Varying a nanobody against a bacterial EIIA domain

A histidine sat on a strand in the binding site, sharing the surface with an arginine, a lysine and several greasy leucines and isoleucines. It belonged to the target, a bacterial PTS EIIA type-2 domain-containing protein, and the binder facing it was a nanobody.

Target sequence: MKIADFLSKDCIKIGLTSKSKKDVLEEMVDVLAAAGKIKDKKKVLEALMEREELGSTGIGQGVAIPHGKTDEVGEIVAAFGLSKDGVGFDTLDGDPVNIFFLLLAPHNASGIHLKSLAKISGLLKDKYFRKALSGCHKAEDVLGVISSEEKLKT

Starting nanobody: EVQLVESGGGLVQPGGSLRLSCAASGFTFEERTMSWVRQAPGKGLEWIGRIHDFGLAQYNPSLKSLVTISRDNSKNTLYLQMNSLRAEDTATYYCATGYGGGGGPVLAYWGQGTTVTVSS

Predicted starting complex, target first:
């Protein structure tokens, strides 16, 4: 599968303004709601926070991949966000997070949910990919950077 | 109730390898970040690493070249592969999991441990 199949440009926010874990997750949920991907923001935020409580999804090097299962979506949905100042996210290295890749899946799509997360985290290990993402100024740039990186990994 | 049971420990010669297992029950294993921790005789706890639900493993930098953490969600089992073992790797090895957050082991649930002794 390709990431653009579940990440639309309307779910990309460059310039996250939140300063805490809960606030940044809520800000990203608001992006999804504004794009028409979810209706019940509270249930979605609860699913994301419940997963965070089982071990932070901040993976270090300025990256978090918040995720959750909820039947508020009928299929896999993603959001992407950049924070210039960074957000404390209980990461292993203690550094703030600048790059957020959020993933939601219905409970019946658990296998593809985990495969998608593994792919995303694998791409985000590459420091040049992270730098390219951080340099994006608009949503189309983000999708272009992701598409190019997917082509390099066969 | 949460249960974690380690196995695979024993006596091994320097330079040898072991694979430890941790059987998990009483919780939704595939959704949890899982950790390995060890305690050498007379020493404090040393965090080895963790593995996320999606398979990414992260390690204590001092141990990164010596260990590999993996998981099999279909068997509710966590693994620790150790290679090129040295006498200083003699320890009790624990699998653990906890409540979220924090960059280190915030670990509410622990196994009983399995003892590894590296000696000729």
């Amino acid at each position: 599968m390709k990431i653009a199949d579940f990440l639309s440009k309307d779910c990309i926010k460059i310039g996250l303004t939140s300063k805490s874990k809960k606030d940044v997750l809520e800000e990203m949920v608001d992006v999804l709601a504004a794009a028409g991907k979810i209706k019940d923001k509270k249930k979605v935020l609860e699913a994301l926070m419940e997963r965070e409580e089982l071990g932070s999804t901040g993976i270090g090097q300025g990256v978090a991949i918040p995720h959750g299962k909820t039947d508020e979506v009928g299929e896999i949905v993603a959001a992407f966000g950049l924070s210039k100042d960074g957000v404390g996210f209980d990461t292993l290295d203690g550094d703030p997070v600048n790059i957020f890749f959020l993933l939601l899946a219905p409970h019946n799509a658990s296998g593809i949910h985990l495969k998608s997360l593994a792919k995303i985290s694998g791409l985000l290990k590459d420091k040049y990919f992270r730098k390219a993402l951080s340099g994006c100024h608009k949503a189309e740039d983000v999708l272009g950077v992701i598409s190019s990186e997917e082509k390099l990994k066969t | 109730e949460v249960q974690l049971v380690e196995s695979g420990g024993g006596l091994v010669q320097p330079g040898g390898s072991l694979r430890l297992s941790c059987a998990a029950s009483g919780f939704t294993f595939e959704e949890r970040t899982m950790s390995w921790v060890r305690q050498a005789p007379g020493k404090g706890l040393e965090w080895i690493g963790r593995i996320h639900d999606f398979g990414l493993a992260q390690y204590n930098p001092s141990l990164k070249s010596l260990v590999t953490i993996s998981r099999d969600n279909s068997k509710n089992t966590l693994y620790l592969q150790m290679n090129s073992l040295r006498a200083e790797d003699t320890a009790t090895y624990y699998c653990a999991t906890g409540y979220g957050g924090g960059g280190g082991p915030v670990l509410a649930y622990w196994g009983q441990g399995t003892t590894v002794t590296v000696s000729s």

All structures and binding outcomes here came from computation, and none was measured. Residues are numbered sequentially along each chain, not by an antibody scheme. Each round mutated the best design so far, called the parent.

Round 1 changed the binder's threonine 33 to lysine and arginine 50 to threonine, and the predicted hold on the target was looser. In the parent, Thr33 in CDR1 hydrogen-bonded to target Arg51 and paired backbones with target Leu54. Arg50 in CDR2 bonded to the backbone of target Gly58 and rested on target Leu92. The variant could not be placed reliably. A lysine beside Arg51 may have been repelled, but either mutation could have been responsible.

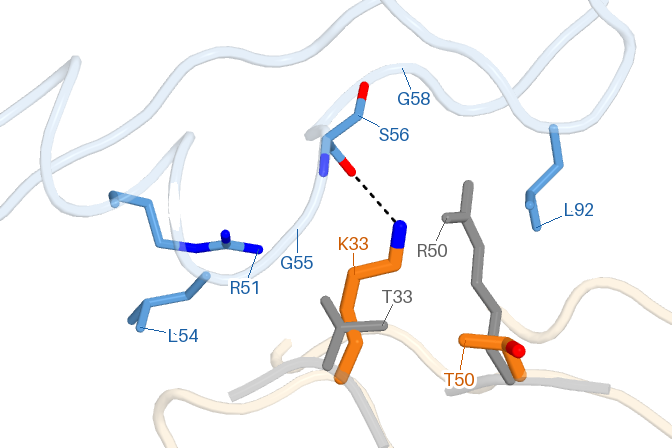
Threonine 33 to lysine and arginine 50 to threonine, with old side chains gray, new ones orange, and target residues including Arg51, Leu54, Gly58 and Leu92 blue. These views use one predicted model apiece and draw its polar contacts as dashes; the discussion ignores those that don't recur across predictions.

With threonine 33 to tryptophan and glycine 100 to leucine in round 2, the binder was predicted to underperform the parent. Gly100 in CDR3 had paired backbones with target Glu53, right beside the pairing made by Thr33. Again no trustworthy complex emerged. Added bulk plausibly obstructed this close approach, though the two effects could not be separated.

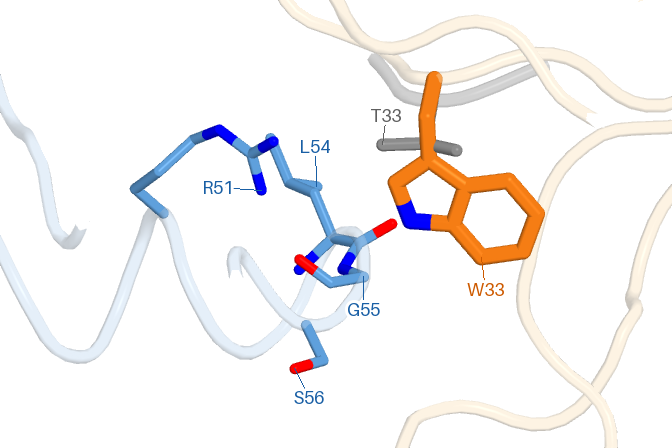
Threonine 33 to tryptophan, near target Arg51, Leu54, Gly55 and Ser56.

Following tyrosine 99 to threonine in round 3, the target was expected to be bound about as well as by the parent. Either side chain at this CDR3 position only grazed target Glu53, so the ring apparently offered little. The starting design remained the parent.

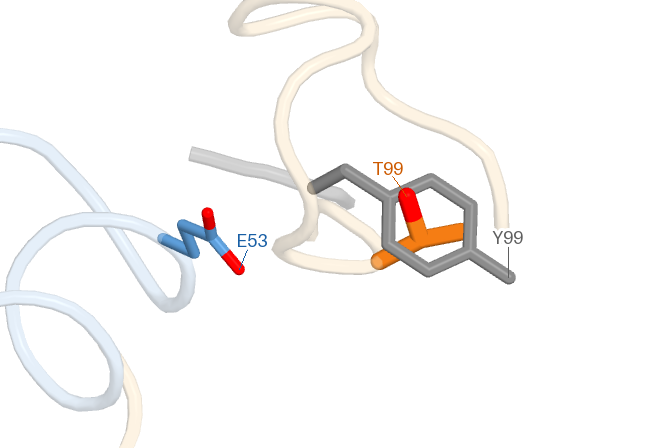
Tyrosine 99 to threonine, near target Glu53.

Round 4 changed glutamate 31 to aspartate and proline 105 to asparagine, and the modelled hold tightened. The binder's shorter Asp31 kept the salt bridge to target Lys69 but no longer lay against it. In CDR3, where proline had made no lasting contact, Asn105 hydrogen-bonded to the backbone of target Asp90. Binder Asp53 also settled against target Leu114. Neither mutation could claim the gain alone, and both were carried forward.

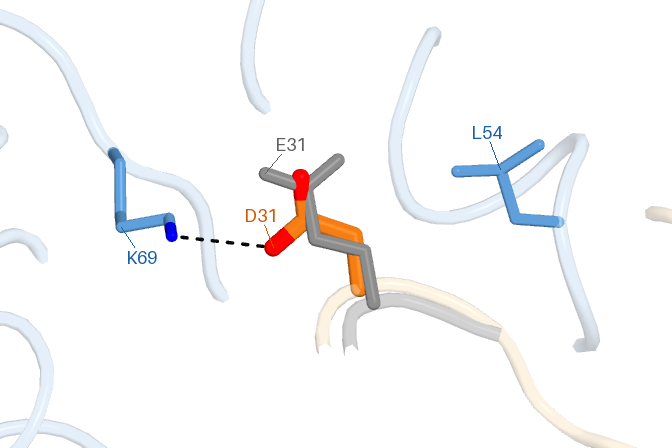
Glutamate 31 to aspartate, near target Leu54 and Lys69.

With glutamate 30 to glutamine in round 5, the binder fell short of its new parent in the prediction. Glu30 had formed a salt bridge with target Lys69 and a hydrogen bond with target Ser110, whereas glutamine merely brushed them. The two side chains are nearly the same size, which pointed to the lost charge.

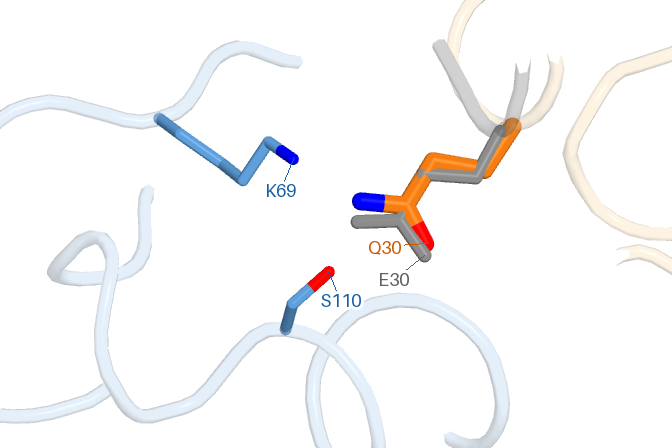
Glutamate 30 to glutamine, near target Lys69 and Ser110.

Following aspartate 31 to alanine in round 6, predicted binding was far worse than the parent's. Alanine could not form the salt bridge to target Lys69, and the binder's placement became uncertain. The neighboring Glu30 seemed unable to secure that lysine alone.

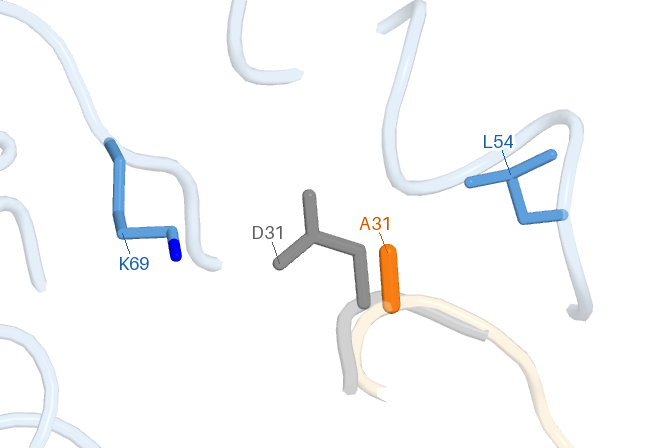
Aspartate 31 to alanine, near target Leu54 and Lys69.

Round 7 changed glycine 98 to proline, and the computed hold became far tighter. This CDR3 glycine had only skimmed target Glu53 and Leu54, while the proline ring pressed against Leu54. Besides covering a nonpolar surface, proline restricts the backbone and may have steadied the glycine-rich loop. This variant became the parent.

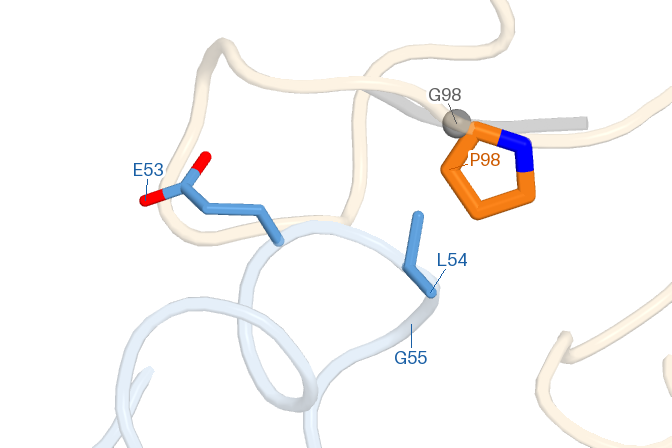
Glycine 98 to proline, near target Glu53, Leu54 and Gly55.

With glutamate 30 to asparagine in round 8, the binder was predicted to trail the parent. The shorter, neutral side chain gave up the links to target Lys69 and Ser110 and hardly reached target Leu114. A new contact between binder Leu56 and target Lys125 evidently did not compensate.

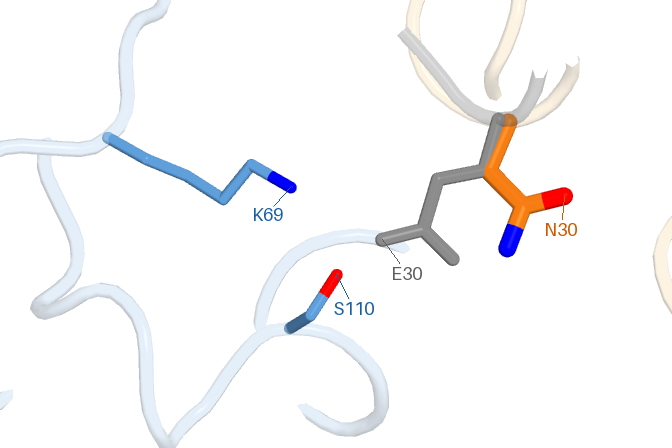
Glutamate 30 to asparagine, near target Lys69 and Ser110.

Following asparagine 105 to leucine in round 9, expected binding was about level with the parent's. Leucine leaned on target Asp90 instead of bonding to its backbone. Elsewhere, binder Tyr99 lost the contact it had by then with target Leu54, and binder Gly100 lost its backbone bond to target Glu53. The asparagine's hydrogen bond thus looked replaceable, but the parent stayed.

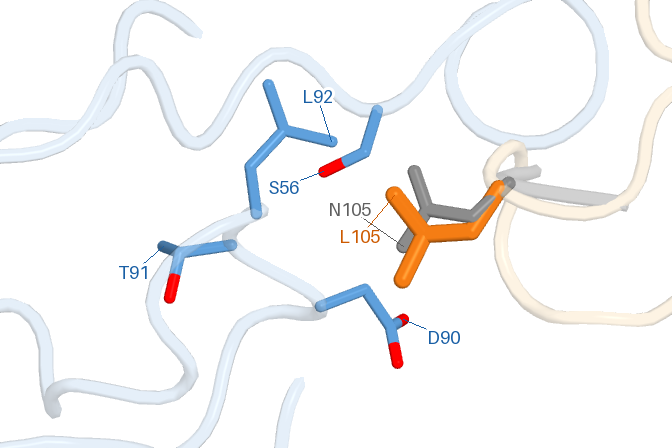
Asparagine 105 to leucine, near target Ser56, Asp90, Thr91 and Leu92.

Round 10 changed glutamate 30 to arginine, and the predicted hold loosened. Arginine found no stable partner, as might be expected of a positive charge replacing an acid beside target Lys69. Binder Asp31 also lost a backbone hydrogen bond to target Arg51, and binder Tyr99 came away from target Leu54.

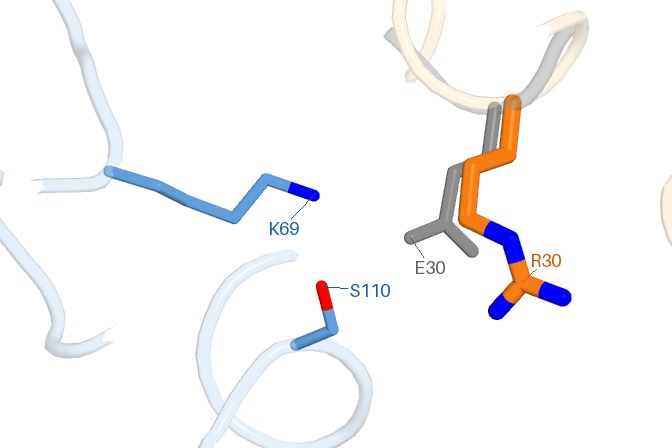
Glutamate 30 to arginine, near target Lys69 and Ser110.

With tyrosine 99 to glycine in round 11, the binder was computed to outperform the parent. The tyrosine had rested on target Leu54, whereas glycine only grazed target Glu53, and binder Arg50 lost its bond to the backbone of target Gly58. These losses did not explain the gain. Perhaps glycine let the loop bend more comfortably beside Pro98. The mutation was carried forward.

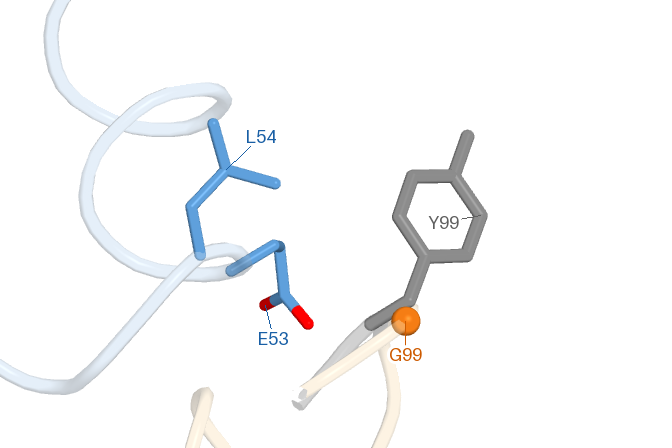
Tyrosine 99 to glycine, near target Glu53 and Leu54.

Following glutamate 30 to arginine and arginine 50 to tryptophan in round 12, the target was expected to be bound worse than by the parent. Arg30 put a like charge near target Lys69, while Trp50 kept the contact with target Leu92. Binder His52 gained contacts with target Thr57 and Gly58, and binder Phe54 with target Ile59, but binder Gln58 left Leu92. Since Arg30 had already hurt on its own, the tryptophan's effect remained unclear.

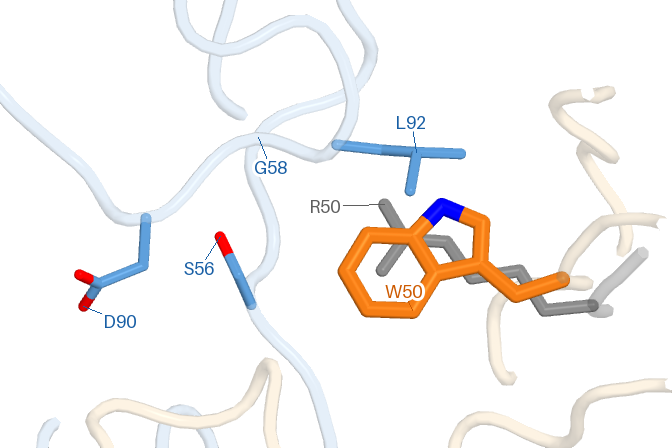
Arginine 50 to tryptophan, near target Ser56, Gly58, Asp90 and Leu92.

Round 13 changed the binder's aspartate 53 to glutamate, and the modelled hold was neither clearly tighter nor looser. The longer CDR2 acid kept the salt bridge to target Arg51, the hydrogen bond to target His67 and the contact with target Leu114, though it no longer lay against the histidine. Binder Arg50 gained bonds to the target backbone at Ser56 and Gly58, while binder His52 left target Ile59. The acid group seemed to matter more than its reach, and the parent stayed.

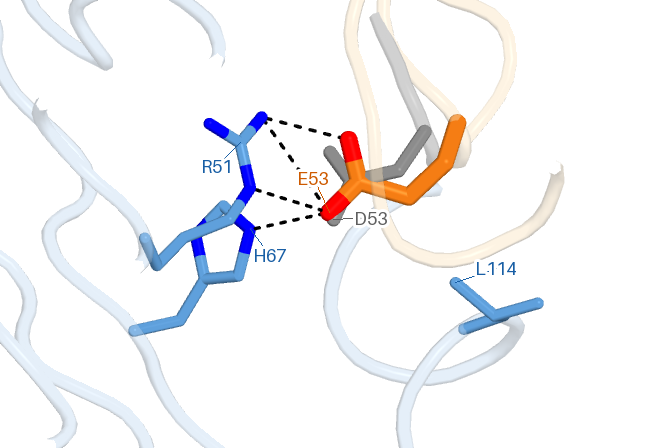
Aspartate 53 to glutamate, near target Arg51, His67 and Leu114.

With glutamine 58 to tyrosine in round 14, the binder was predicted to fall far behind the parent. Gln58 in CDR2 had hydrogen-bonded to the backbone of target Ile59 while nestling against that residue and target Leu92. Tyrosine kept only Leu92, although binder Phe54 picked up a contact with Ile59. The rigid ring probably could not reproduce the amide's fit to the backbone.

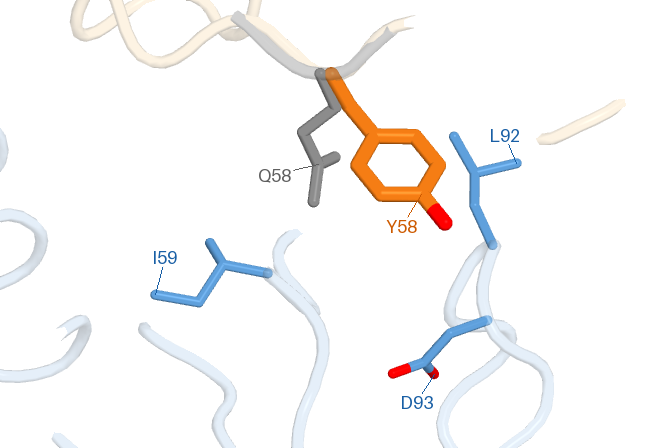
Glutamine 58 to tyrosine, near target Ile59, Leu92 and Asp93.

Following threonine 33 to aspartate and glycine 103 to tyrosine in round 15, computed binding was far worse than the parent's. Asp33 kept the backbone pairing with target Leu54, formed a salt bridge with target Arg51 and touched target Gly55. Binder His52 and Leu56 gained contacts too. In CDR3, however, Tyr103 lost the glycine's backbone bond to target Lys21, and Gly101 lost its bond to target Glu53. A disturbed loop was one plausible cause and the cost of burying Asp33 another, but neither mutation was tried alone.

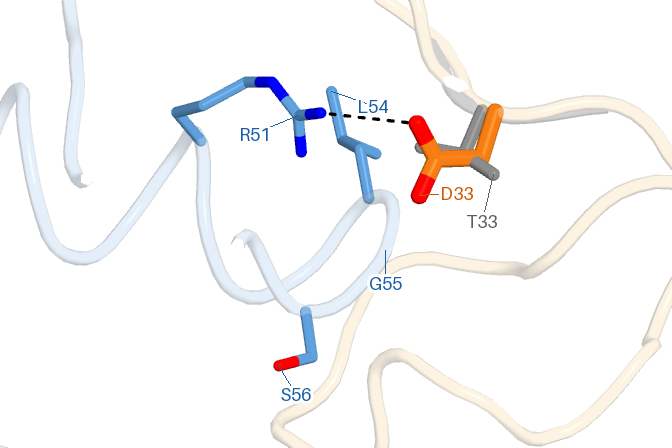
Threonine 33 to aspartate, near target Arg51, Leu54, Gly55 and Ser56.

The best design overall came from round 11 and was predicted to bind far better than the start, with a confidently modelled interface. It carried glutamate 31 to aspartate, glycine 98 to proline, tyrosine 99 to glycine and proline 105 to asparagine.

Final nanobody: EVQLVESGGGLVQPGGSLRLSCAASGFTFEDRTMSWVRQAPGKGLEWIGRIHDFGLAQYNPSLKSLVTISRDNSKNTLYLQMNSLRAEDTATYYCATPGGGGGGNVLAYWGQGTTVTVSS

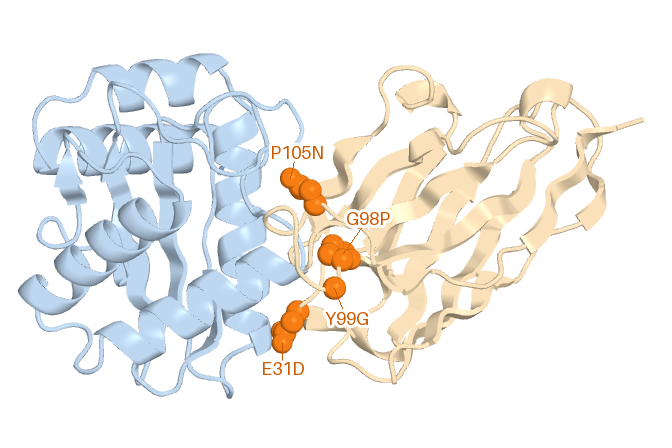
The final complex, with the target pale blue, the binder pale orange and side chains that differ from the start as orange spheres.

The predictions favored acids at binder positions 30 and 31, facing target Lys69, and either acid at 53, facing target Arg51 and His67. They also favored proline at 98 against target Leu54 and glutamine at 58 against the backbone of target Ile59. Glycine did best at binder position 99, while 105 accepted asparagine or leucine. Binder Phe54 covered target Ile65, His67, Leu117 and Ser121, and binder Trp47 lay on target Leu92, though neither was varied.

The predictions argued against a neutral or positive residue at binder position 30, alanine at 31 and tyrosine at 58. More tentatively, since the evidence came from paired mutations, they favored keeping the binder's small Thr33 and its glycines at 100 and 103, where its own backbone bonded to the target.